# A nanobody against a Halorussus DUF7344 protein

The target is a DUF7344 domain-containing protein from Halorussus, or possibly one domain of it. The site is mostly helical, covering parts of residues 15–29 and 106–114, with some loop residues nearby.

Target sequence: MQNTTHSHTPTEQSLDTIFELVRNPRRRYAISVLSDRESPLSVSELAAAVARRTEDPDLDRPPATPDEVAGSLHHVHLPKMADANVVAYDAETGEVSLARADAVAPFVEAADDFQ

Starting nanobody, numbered sequentially: QVQLQESGGGLVQAGGSLRLSCAASGRTNGIILMGWYRQAPGKERELVATIFHNGRATYADSVRGRFTIARDNAKNTVYLQMNSLNPEDTAVYYCNADQLNRHTNDLLKYWGQGTQVTVSS

All structures and binding outcomes here are computer predictions, not measurements. Changes always refer to the nanobody, and each variant is built on and compared with the best design so far.

## The three CDR loops

What does F52Y+R102H+D106Y do? The calculation disfavors it. In CDR2, F52 lies against the target's P106, F107 and A110, while the two CDR3 residues only graze the target. The variant has no reliable pose, so the cause is unclear.

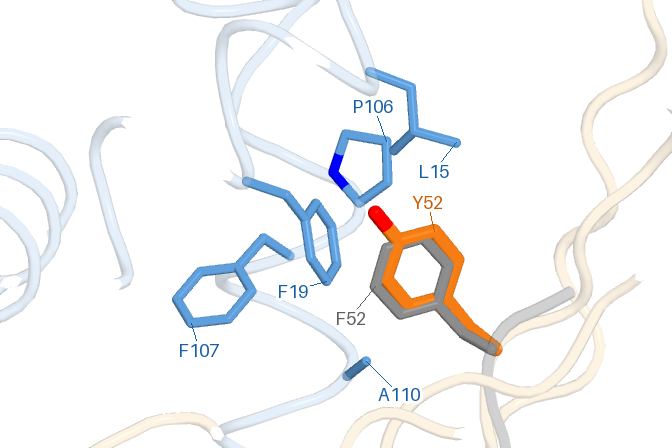
F52Y beside the target's P106, F107 and A110, with the old side chain gray, the new one orange and target residues blue. Each close-up shows one of several predicted models, with close polar atoms joined by dashes; the discussion ignores those that don't recur across predictions.

How does K109Q fare? It is favored by the calculation and carried forward. The CDR3 lysine sits near the target's R23, also positive, whereas glutamine rests against that arginine. Relief of charge repulsion probably explains the gain.

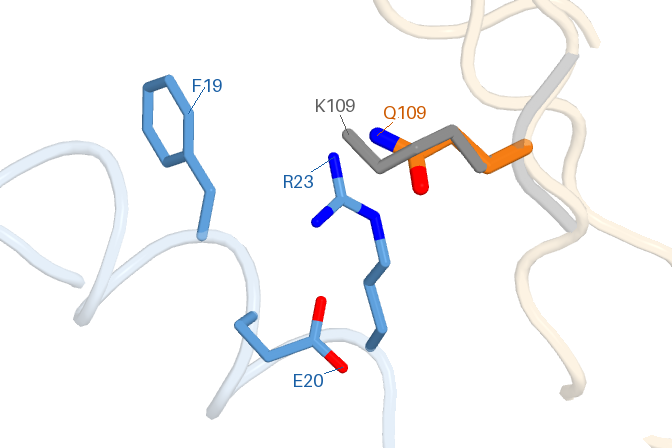
K109Q with the target's F19, E20 and R23.

What about L33M+L100P? The calculation strongly disfavors the pair. CDR1's L33 touches the target's F19 and F107, and CDR3's L100 touches its A111. Proline may distort the loop, but with no dependable pose, neither change can be singled out.

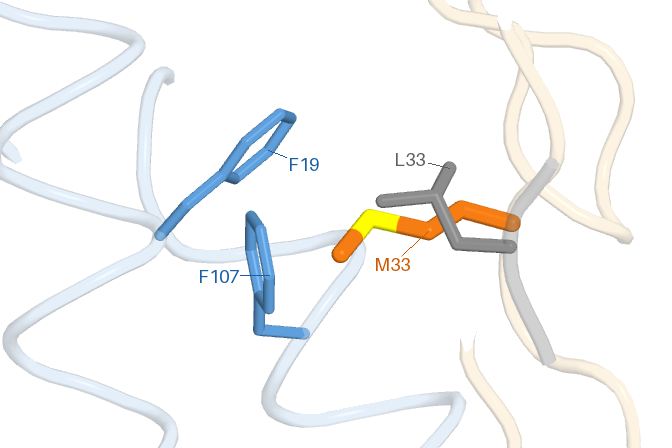
L33M with the target's F19 and F107.

And R56Y+L100G+L107Y? This variant is heavily disfavored. It replaces side chains that meet the target at P106, at A111, and at R23, R28 and F107, respectively. Disrupted packing is plausible, though the new pose is too uncertain to tell.

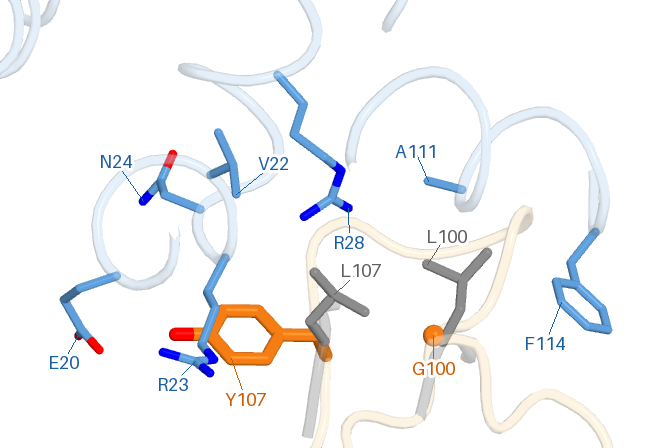
L107Y and L100G laid onto the earlier design's pose, near the target's R23, R28 and A111.

## Around the target's F19 and F114

What happens with D98I? The calculation favors it, and it is kept. This CDR3 position trades a salt bridge with the target's R23 for packing against its F19. Covering an aromatic ring with a nonpolar side chain appears to be worth more here than the charge pair.

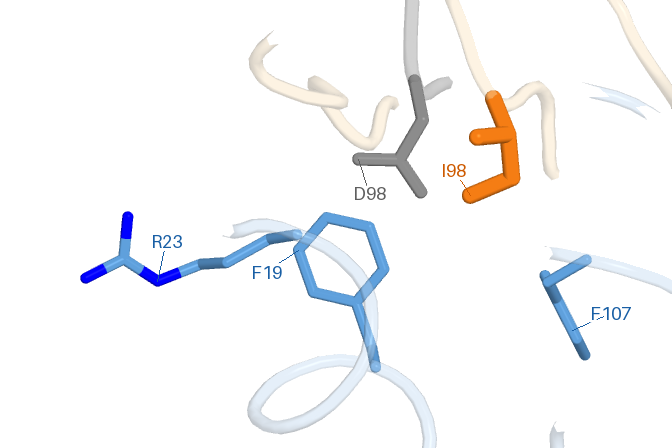
D98I with the target's F19, R23 and F107.

How does G30N+D106E compare? It is favored and becomes the best design so far. In CDR1, asparagine reaches the target's F114, which glycine hardly touches. In CDR3, glutamate gives up the aspartate's salt bridge to the target's R61. The added packing may outweigh that loss, but neither change is tested alone.

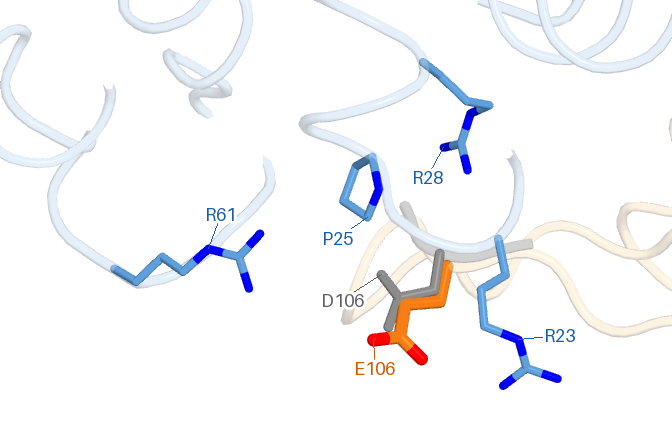
D106E with the target's R23, P25, R28 and R61.

What comes of I31T+L33I in CDR1? The calculation is indifferent, and the pair is not kept. Position 31 only brushes the target's F114 either way, and isoleucine at 33 meets the target's F107 and A110 just as leucine does.

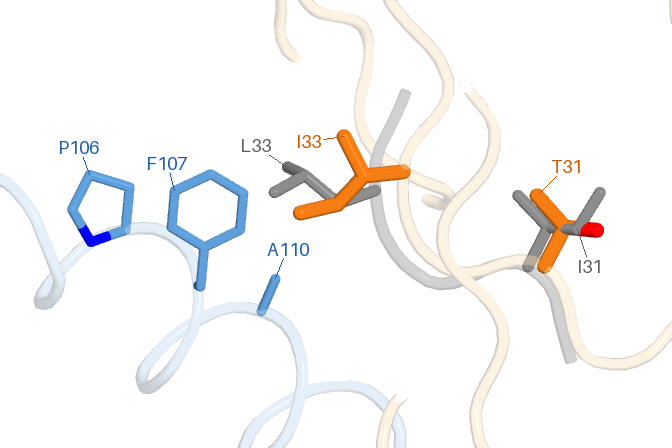
L33I and I31T, with the target's P106, F107 and A110.

What is the effect of L100Y? It is disfavored by the calculation. Tyrosine lies against the target's F114 and Q115, adding contact where leucine has little. Elsewhere, however, the nanobody's L33 and R45 lose packing and its R56 loses a salt bridge to the target's E109. The larger ring may unsettle the overall fit.

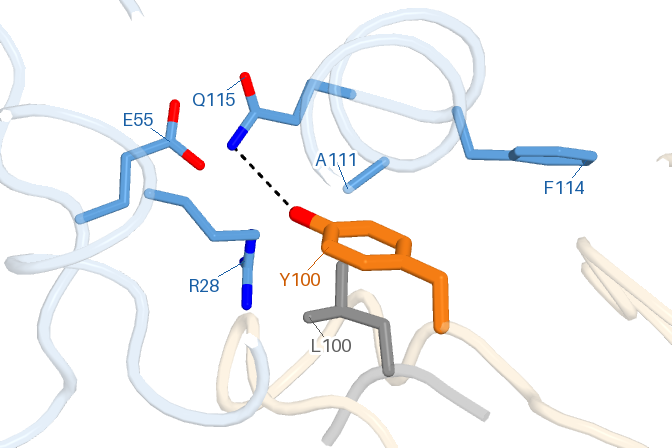
L100Y with the target's R28, F114 and Q115.

Where does N30F+R56K+Q109L lead? The calculation favors it, and all three changes carry forward. Phenylalanine at 30 sets an aromatic ring against the target's F114. Leucine at 109 covers the target's L15 as well as F19, while lysine at 56 drops the salt bridge to its E109. Better hydrophobic matching is a likely reason, though the changes cannot be separated.

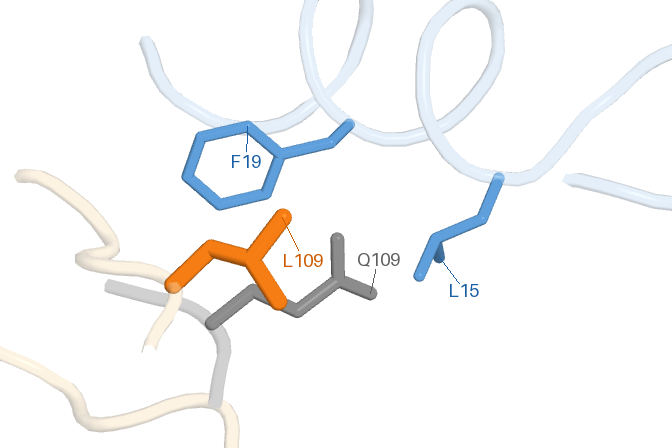
Q109L with the target's L15 and F19.

## CDR3 along the target's residues 15–29

What does L107P do? It is strongly disfavored. The leucine nestles among the target's F19, V22, R23 and R28, and its backbone hydrogen-bonds to that of R23. Proline alters the side chain, restricts the backbone and lacks an amide hydrogen, any of which might matter. No trustworthy pose emerges.

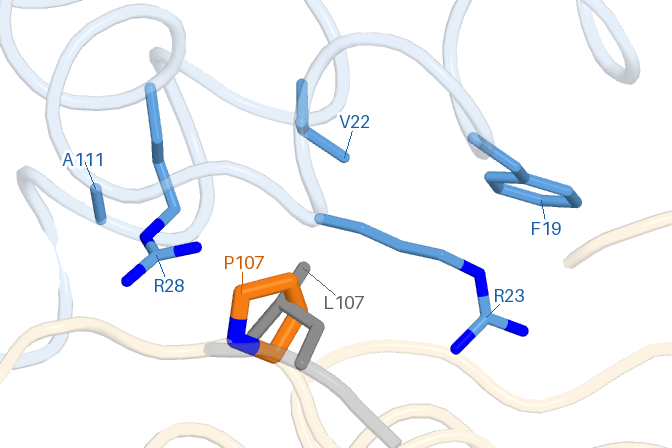
L107P with the target's F19, V22, R23 and R28.

How about H53W+T104N+L107E? The calculation disfavors this by a wide margin, again without a reliable pose. CDR2's H53 hydrogen-bonds to the target's D113, while CDR3's T104 makes little contact. Despite the nearby arginines, glutamate may be a poor substitute for leucine's nonpolar packing, though the bulky tryptophan could also be responsible.

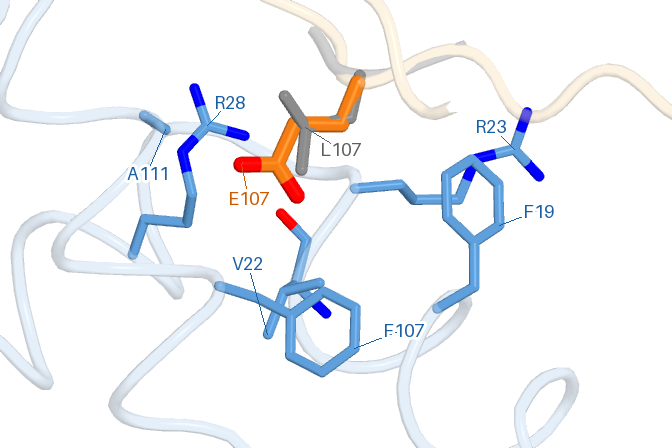
L107E laid onto the earlier design's pose, among the target's F19, V22, R23 and R28.

What follows from N105T+L108S+L109D? These changes are heavily disfavored. Threonine at 105 keeps hydrogen bonds to the target's R28 and Y29 but loses contact with its P25 and Q115. Position 108 has little contact before or after. Aspartate at 109 leaves the target's L15 and places a charge against F19, probably a poor match. The damage may be shared.

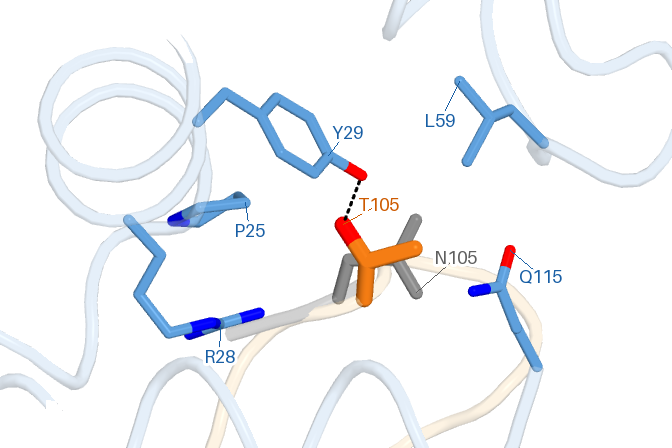
N105T with the target's P25, R28, Y29 and Q115.

## The target's last helix and the end of CDR3

How does F52Y+R102L turn out? The calculation disfavors it. Tyrosine adds a hydrogen bond to the target's E109, but the nanobody's H53 loses its hold on the target's A110 and D113. Position 102 goes from glancing contact to nothing steady. Both F52Y variants also replace R102, so either position could account for the decline.

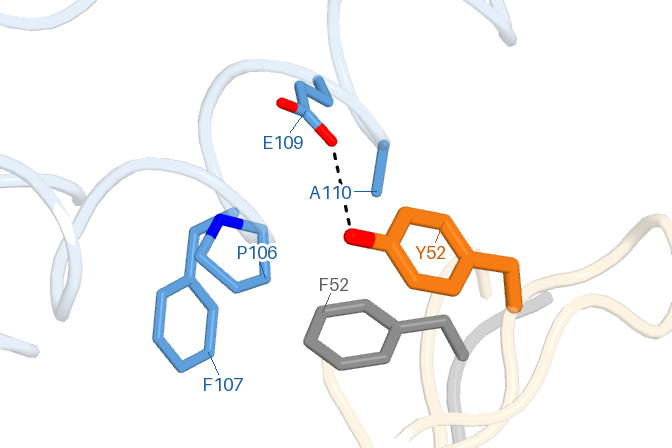
F52Y with the target's P106, E109 and A110.

What about I32F? It is strongly disfavored by the calculation. This CDR1 isoleucine fits against the target's A110, A111 and F114. Phenylalanine loses the A111 contact, and the nanobody's H53 no longer bonds to the target's D113. The ring seems too bulky for the space.

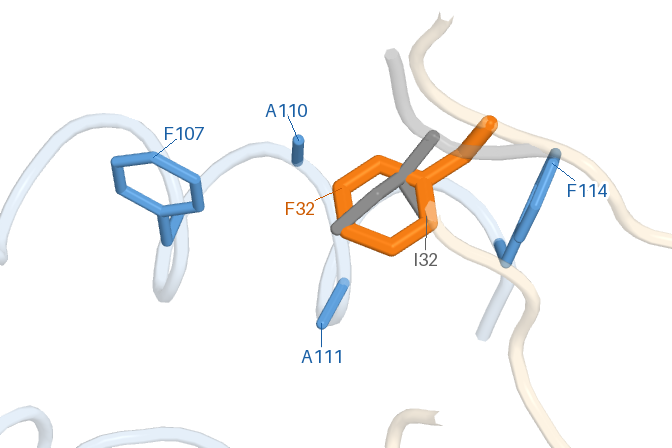
I32F with the target's A110, A111 and F114.

What happens with L107G? The calculation disfavors it sharply. Glycine retains backbone hydrogen bonding to the target's R23, but the side-chain packing vanishes and the pose shifts. Backbone bonding alone appears insufficient, and leucine's particular fit would explain why every variant replacing it falls far behind.

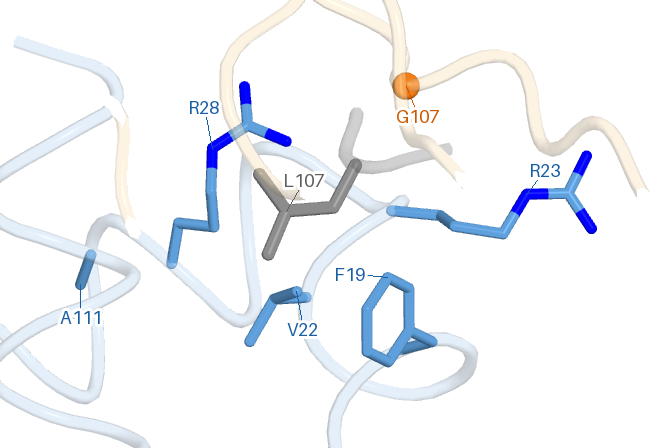
L107G with the target's F19, V22, R23 and R28.

And L109P? It is disfavored. Proline still touches the target's F19 but no longer reaches L15. The nanobody's E106 gains a salt bridge to the target's R23, while its H53 loses the bond to D113. Shorter reach and a stiffer backbone may both contribute.

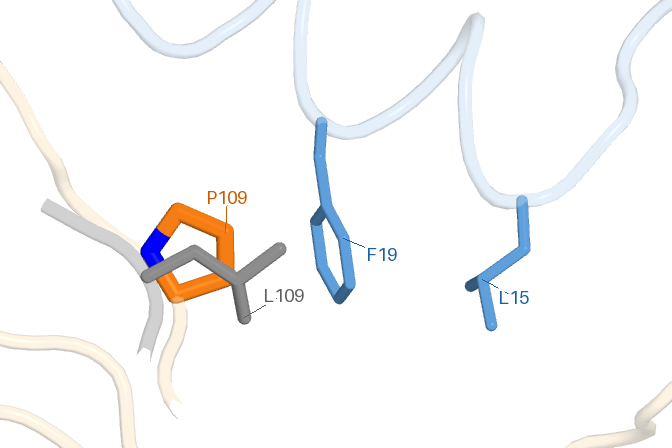
L109P with the target's L15 and F19.

## The interface as a whole

The best design overall carries G30F+R56K+D98I+D106E+K109L. The calculation strongly favors it over the start and models its interface with confidence.

Final sequence: QVQLQESGGGLVQAGGSLRLSCAASGRTNFIILMGWYRQAPGKERELVATIFHNGKATYADSVRGRFTIARDNAKNTVYLQMNSLNPEDTAVYYCNAIQLNRHTNELLLYWGQGTQVTVSS

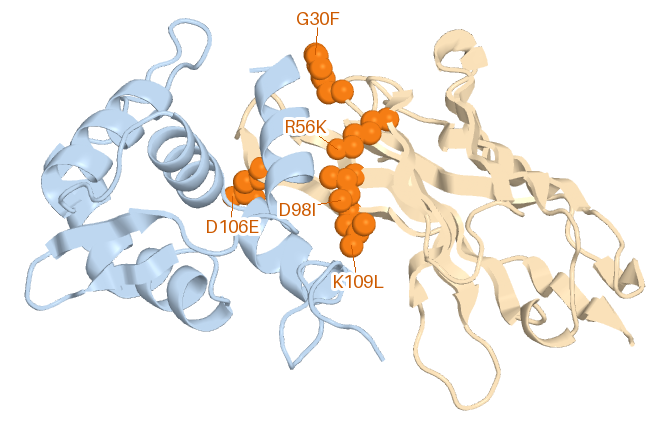
The final complex, with the target pale blue, the nanobody pale orange and side chains that differ from the start as orange spheres.

The predictions favor well-fitted nonpolar side chains on the target's helices. In CDR3, that means isoleucine at 98 against the target's F19 and F107, leucine at 107 among its F19, V22, R23 and R28, and leucine at 109 over its L15 and F19. In CDR1, it means a compact isoleucine at 32, leucine or isoleucine at 33 and, less certainly, phenylalanine at 30 against the target's F114.

The favored design also retains F52 against the target's P106 and A110, and polar side chains at two positions: H53 bonds to the target's D113, and N105 to its Y29 and Q115. None of these three is tested alone.

The predictions argue against aromatic bulk at the nanobody's positions 32 and 100, replacing its L107, and proline or lysine at 109, probably aspartate too. An extra salt bridge or hydrogen bond is not favored when it comes at the expense of the surrounding fit.